# A nanobody against myelin P2 protein-like from Amphiura filiformis

The target was the myelin P2 protein-like sequence from the brittle star Amphiura filiformis.

Target sequence: MDKFCGKYSLEKSENFDEFMKALGVNIALRKIAQFNKSQMTISQEGDHITFFSESSFKNFKVTFKLGEDFSDTSPDGRKVINNMYLEDGKLIQKEKPAPGESGKEVTYVRDIDANGDLVVVCTVEDITCKRFFKKI

The binder was a 118-residue nanobody, a single antibody domain with three variable loops, CDR1 to CDR3.

Starting sequence: QVQLVESGGGLVQAGGSLRLSCVVSGSSFINNVAGWYRQAPGKQRELVAAIDGLVFQYYVDSVKGRFTISKDNAKKTVYLQMNSLKPEDTADYFCNLSDGFTGKGSVWGQGTQVTVSS

Co-folded model of the target and the binder:
């Protein structure tokens, strides 16, 4: 986890519109989201990890333990169960619909590149999105 | 619990102007994304303009420079100022409110008809 801790600013995204569309995000939100600037802070205190996302729309904060399911609301408003774990030095997030909800499963794979920057690979069905965050 | 009522449609000559209003009742107006959509006969509904609770606006290319979307938070109203109207702008216009922060679904108005004569 230590290599992931820090503050990051979103620089670019690849295929993000198709990813959001596959999740059922309406077109108005998809068009507006393309102008959104966001920052991500990853921190750890003991066995608790916190993701703090700041944007021009809204701030989101979640605290979790690795390997434990937790209930959450996704940024686009879906009720979900998340599980986060480390695999081969990558941070894997498995997101599935909460009990009683319909929806698709989403996988996020986070890694730190050679420059210390955060790369997030988002996958739903056969659609892959990449989001590139610069360490600041 | 959210309701939308559109008004301001009508018949206008090409080159003219109209201002559409969408009055929102209920909670969460400021934090929502509002959009104006249109549907011409035999065509699919298309997004025309969108505005968030801050400063970001979107316009479809065919209306850029002619249409302006705005919000009045005190009146809980979303406006679409339509200038330099063309016959191809003829459609039913619908207001939509989406809450991208809480995950609540879209709310639609009943629509207002705009007819642009040549």
């Amino acid at each position: 986890m230590d290599k992931f801790c820090g503050k990051y600013s979103l620089e670019k995204s690849e295929n993000f519109d198709e990813f959001m569309k596959a999740l059922g995000v309406n077109i108005a939100l998809r068009k507006i989201a393309q102008f959104n600037k966001s920052q991500m802070t990853i921190s750890q205190e003991g066995d608790h990890i916190t993701f703090f996302s700041e944007s021009s729309f809204k701030n989101f904060k979640v605290t979790f333990k690795l390997g434990e399911d937790f209930s959450d609301t996704s940024p686009d408003g879906r009720k979900v169960i998340n599980n986060m774990y480390l695999e081969d030095g990558k941070l894997i997030q498995k997101e599935k619909p909460a009990p009683g909800e319909s929806g698709k499963e989403v996988t996020y794979v986070r890694d730190i590149d050679a420059n210390g920057d955060l790369v997030v690979v988002c996958t739903v069905e056969d659609i892959t999105c990449k989001r590139f965050f610069k360490k600041i | 619990q959210v309701q939308l009522v559109e008004s301001g449609g009508g018949l206008v000559q090409a080159g003219g102007s109209l201002r559409l209003s969408c009055v929102v009742s209920g909670s969460s107006f400021i934090n929502n994304v509002a959009g104006w959509y249109r549907q011409a006969p035999g065509k699919q509904r298309e997004l025309v303009a969108a505005i968030d609770g801050l400063v970001f606006q979107y316009y479809v290319d065919s209306v850029k420079g002619r249409f302006t979307i705005s919000k009045d938070n005190a009146k809980k109203t979303v406006y679409l100022q339509m200038n330099s109207l063309k016959p191809e702008d003829t459609a039913d216009y619908f207001c939509n409110l989406s809450d991208g922060f809480t995950g609540k679904g879209s709310v639609w108005g009943q629509g207002t008809q705009v007819t642009v004569s040549s």

The site on the target comprised a helical region (Leu23, Ile27, Ala28, Leu29, Lys31, Ile32 and Phe35), the intervening loop from Gly24 to Asn26, the loop residues Ser56, Phe57 and Asp76, and the strand residue Arg78. Numbering ran sequentially along each chain and followed no antibody scheme.

All structures and outcomes were computed predictions, unchecked by experiment. Each trial modified the running best, initially the starting design, which could not be placed confidently on the target.

## The binder's CDR2 and CDR3

Trial 1 changed isoleucine 51 to threonine and tyrosine 58 to isoleucine in CDR2, and threonine 102 to serine in CDR3. Predicted affinity went down. Neither design had a reliable pose, so contacts could not explain the loss.

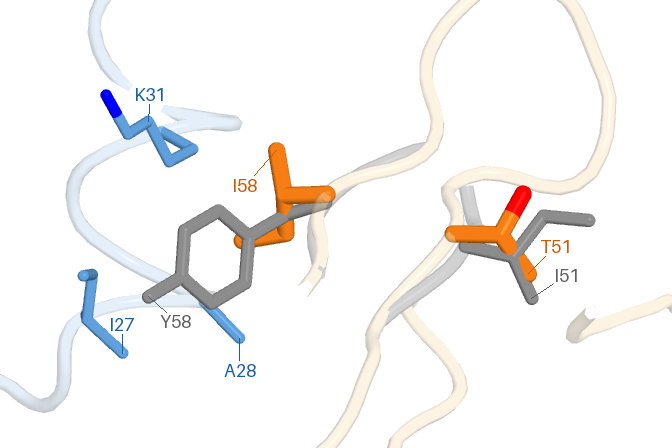
Tyrosine 58 to isoleucine and isoleucine 51 to threonine, with the old binder laid onto the new pose, old side chains gray, new ones orange, and target Ile27, Ala28 and Lys31 blue. Dashes in these pictures mark polar contacts in a single prediction; a bond that most other predictions lack is treated as absent in the text.

Trial 2 changed isoleucine 51 to aspartate and, in CDR3, phenylalanine 101 to tryptophan and serine 106 to glutamine. Modelled binding was about the same. The binder's placement remained uncertain, and the changes were dropped.

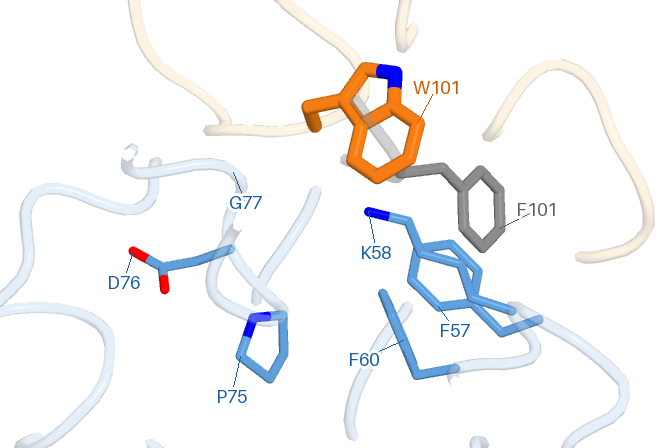
Phenylalanine 101 to tryptophan, with target Phe57, Lys58, Phe60 and Asp76.

Trial 3 changed phenylalanine 101 to valine. The complex was expected to be about as stable as before. Trading the aromatic ring for a smaller hydrophobic group settled no pose, and the binder kept Phe101.

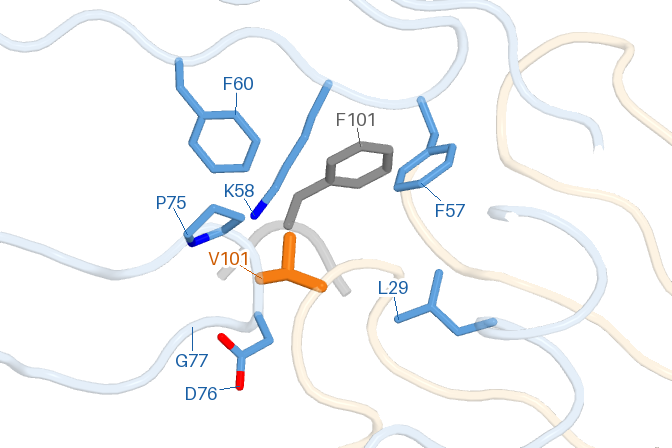
Phenylalanine 101 to valine, with target Leu29, Phe57, Phe60 and Asp76.

Trial 4, serine 106 to aspartate, was predicted to be roughly neutral for affinity. This variant could be placed, with its Asp106 hydrogen-bonded to target Asn26. A carboxylate suits an amide partner, but the bond brought no clear advantage and the change was not kept.

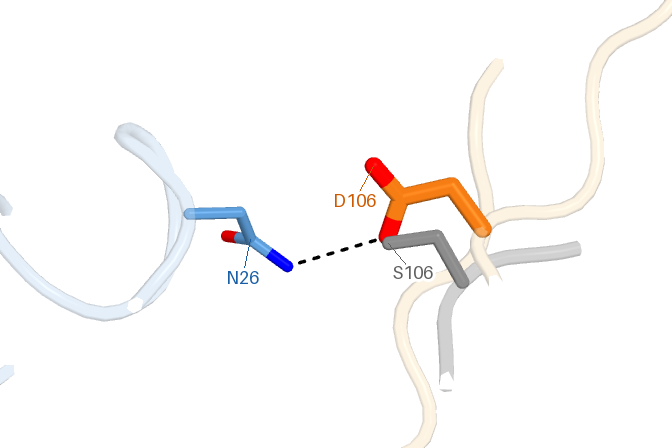
Serine 106 to aspartate, with target Asn26.

Trial 5 changed tyrosine 58 to threonine. Computed affinity fell. Threonine retained a hydroxyl but lacked the ring, suggesting that size or aromatic surface mattered, although no dependable contacts were available to confirm this.

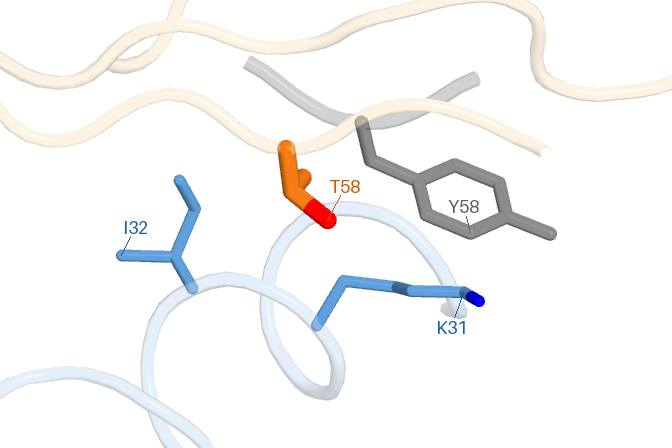
Tyrosine 58 to threonine, with target Lys31 and Ile32.

Trial 6 changed tyrosine 58 to proline. Predicted binding diminished, again without a trustworthy pose. Proline restricts the backbone, but loss of the ring was the simpler inference, since it also fitted threonine.

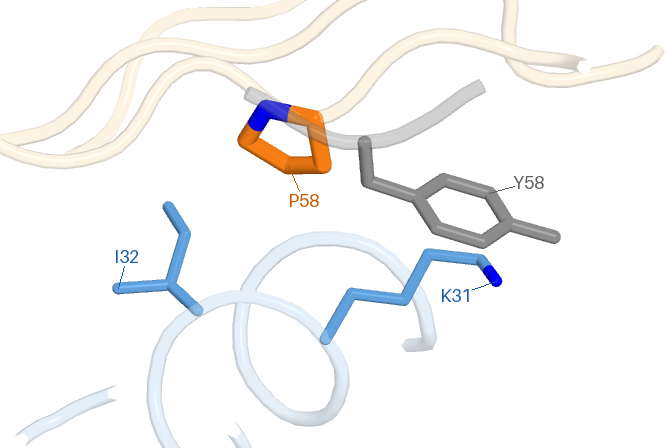
Tyrosine 58 to proline, with target Lys31 and Ile32.

Trial 7 changed isoleucine 51 to leucine. The modelled complex was about as stable as before. The swap preserved size and hydrophobicity and left the pose unresolved. The starting design remained the running best.

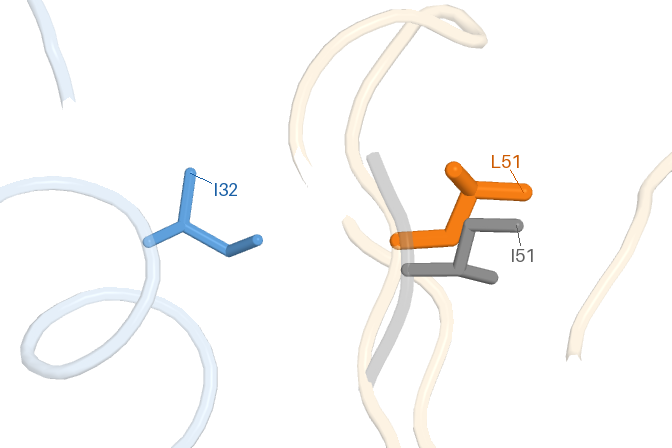
Isoleucine 51 to leucine, with target Ile32.

Trial 8, phenylalanine 101 to arginine, was predicted to enhance affinity. The previously unplaced binder now had a pose, in which Arg101 hydrogen-bonded to the backbone of target Ser74 and rested against target Gly77, despite the nearby positive charge of target Lys58. A long, flexible hydrogen-bond donor probably suited this polar surface better than phenylalanine, tryptophan or valine. Arg101 was carried forward.

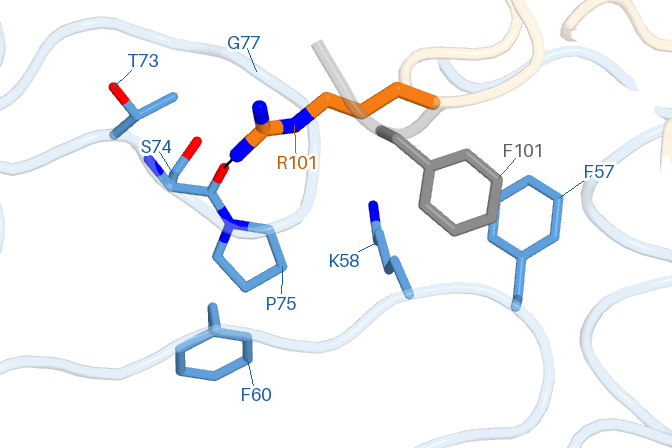
Phenylalanine 101 to arginine, with target Lys58, Ser74 and Gly77.

## CDR2 and the surface around target Ile32

Trial 9 changed aspartate 52 to valine, phenylalanine 56 to alanine and glutamine 57 to threonine, all in CDR2. Predicted affinity went up, and all three joined the running best.

Binder Val52 lay against target Ile32 and Phe57, as the aspartate had, plausibly sparing the cost of burying a charge against hydrophobic groups. Binder Phe56 had covered target Ile32, Phe35 and Ser56, whereas the smaller Ala56 met target Phe57. Binder position 57 went from grazing target Phe35 to grazing Ile32, and Val33 in CDR1 gained contact with target Leu29. No single change could be credited.

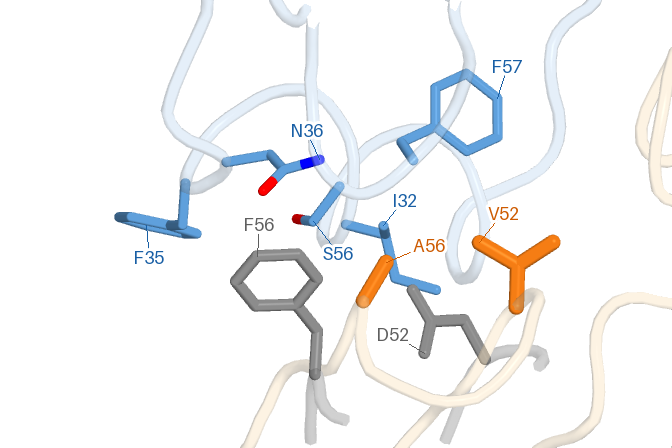
Phenylalanine 56 to alanine and aspartate 52 to valine, with target Ile32, Phe35, Ser56 and Phe57.

Trial 10 changed isoleucine 51 to arginine, tyrosine 58 to isoleucine and arginine 101 to lysine. Modelled binding was greatly diminished, and the variant was discarded. In the running best, Ile51 had brushed target Ile32, Tyr58 had lain across target Lys31, Ile32 and Phe35, and Arg101 had touched target Gly77. The variant had no reliable pose. Losing the broad tyrosine ring was a cause consistent with earlier trials, but either other change could have contributed.

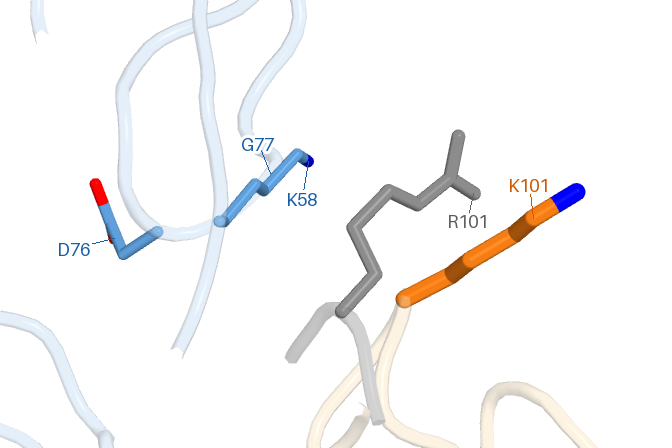
Arginine 101 to lysine, with the variant laid onto the earlier design's pose, and target Lys58, Asp76 and Gly77.

## CDR3 and the target loops at Asn26 and Asp76

Trial 11 changed threonine 102 to aspartate. The complex was predicted to be far more stable, and this design became the running best. Binder Thr102 had only skimmed target Gly24, Leu29, Asp76 and Gly77. Asp102 nestled against target Gly24 and Asn26 and formed a backbone-to-backbone hydrogen bond with Gly24.

Neighbouring contacts shifted too. Binder Gly103 lost its backbone hydrogen bond to target Asn26, while binder Gly100 gained one to that residue's backbone. Binder Arg101 acquired a hydrogen bond to the backbone of target Leu23 and a salt bridge with target Asp76. The benefit therefore seemed to come from a reseating of CDR3, perhaps allowed by removing threonine's branch close to the main chain.

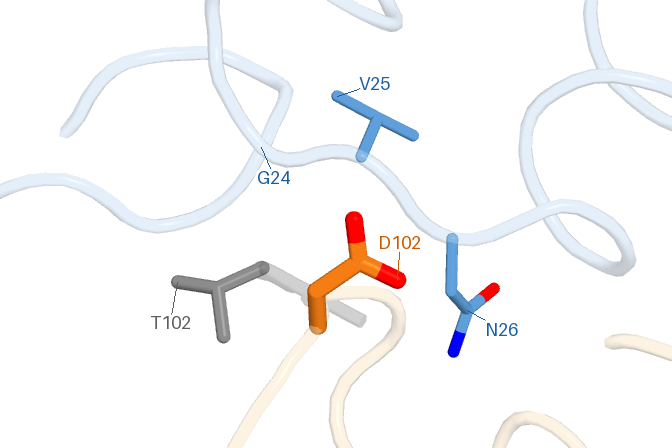
Threonine 102 to aspartate, with the old binder laid onto the new pose, and target Gly24, Val25 and Asn26.

Trial 12 changed alanine 56 to serine, arginine 101 to phenylalanine and aspartate 102 to proline. The combination sharply reduced predicted affinity and was dropped. Binder position 56 exchanged packing against target Ser56 and Phe57 for a hydrogen bond to the backbone of target Ser56. Binder Phe101 leaned on target Asp76, Gly77 and Arg78 without arginine's salt bridge or hydrogen bond. Binder Pro102 still touched target Gly24 but lost the backbone bond, and binder Tyr58 lost its packing with target Ile32. The missing CDR3 bonds were a likely cause, though the changes were not separated.

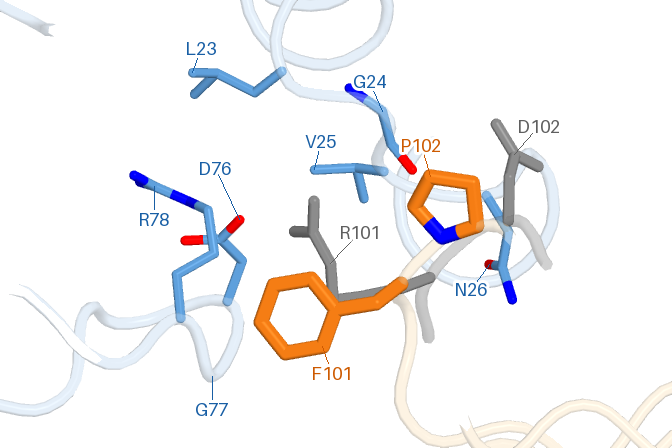
Arginine 101 to phenylalanine and aspartate 102 to proline, with target Leu23, Gly24, Asp76 and Arg78.

Trial 13 changed aspartate 102 to glutamine. Computed affinity stayed roughly level, so Asp102 was retained. Binder Gln102 kept the backbone bond to target Gly24 and the packing against Gly24 and Asn26. It also touched target Val25 and hydrogen-bonded to its backbone, with no evident gain. Backbone placement thus appeared to matter more here than negative charge.

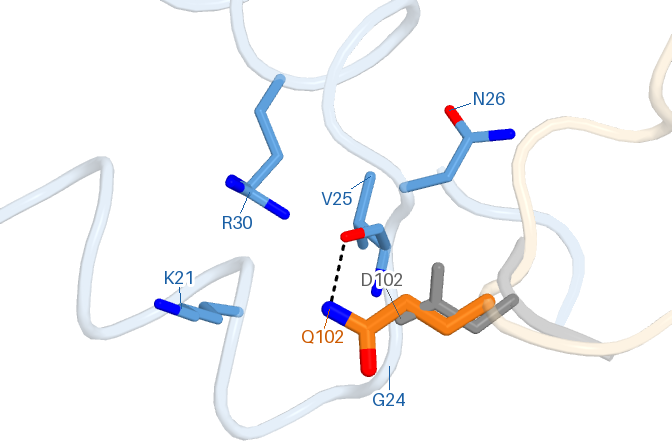
Aspartate 102 to glutamine, with target Gly24, Val25 and Asn26.

Trial 14 changed arginine 101 to threonine. Predicted binding weakened, and Arg101 stayed. Binder Thr101 made a backbone hydrogen bond to target Asn26 but gave up the contacts with target Leu23, Asp76 and Arg78. Threonine was presumably too short to span them and could not form a salt bridge. Removing the like charge beside target Arg78 did not compensate.

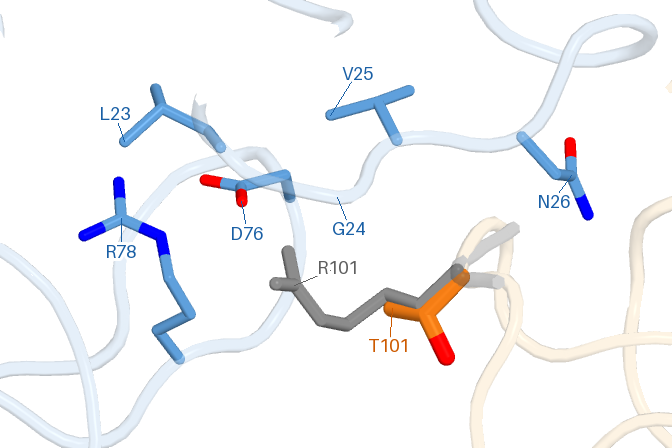
Arginine 101 to threonine, with target Leu23, Asn26, Asp76 and Arg78.

Trial 15 changed serine 98 to leucine in CDR3. The complex was expected to be far less stable, and the change was rejected. Binder Ser98 had hydrogen-bonded to target Asn26, whereas leucine could only press against it. Binder Arg101 also lost its bonds to target Leu23 and Asp76, suggesting that a bulky nonpolar group here disturbed the loop beyond its own position.

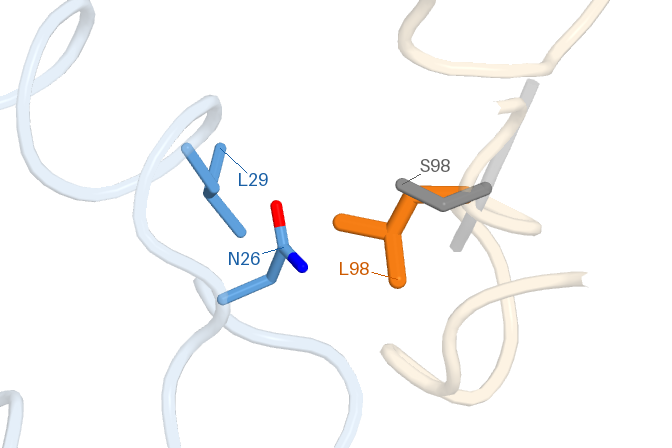
Serine 98 to leucine, with target Asn26 and Leu29.

## The whole interface

The best design came from trial 11 and carried Val52, Ala56, Thr57, Arg101 and Asp102. It was predicted to bind far better than the start, with moderate confidence in the modelled interface.

Final sequence: QVQLVESGGGLVQAGGSLRLSCVVSGSSFINNVAGWYRQAPGKQRELVAAIVGLVATYYVDSVKGRFTISKDNAKKTVYLQMNSLKPEDTADYFCNLSDGRDGKGSVWGQGTQVTVSS

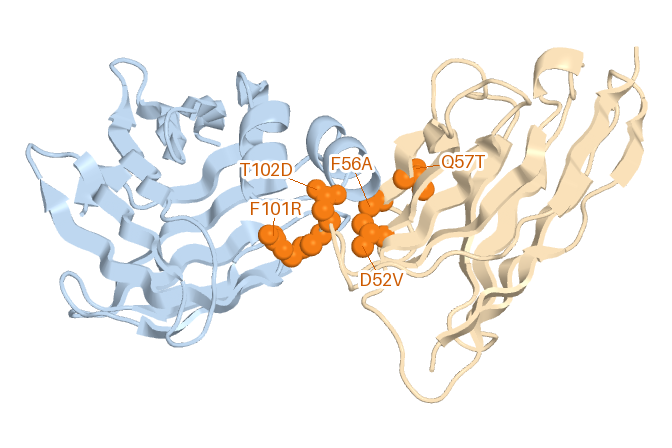
The final complex, with the target pale blue, the binder pale orange and side chains differing from the start as orange spheres.

Against the target's helical region and Phe57, the predictions favored a largely hydrophobic binder surface. Binder Tyr58 spanned target Lys31, Ile32 and Phe35, and every variant lacking it fared worse. The compact, nonpolar Val52 and Ala56 were favored as a set with Thr57. Binder Val33, Tyr37, Leu47 and Ala50 completed the packing but were never varied.

Against the target's loops, the predictions favored a polar CDR3: a small hydrogen-bonding serine at 98 for target Asn26, backbone bonds from 100 and 102 to target Asn26 and Gly24, arginine at 101 reaching target Leu23 and Asp76, and aspartate or glutamine at 102. They argued against removing the ring at binder position 58, placing a bulky hydrophobic residue at 98, or using threonine at 101 or 102.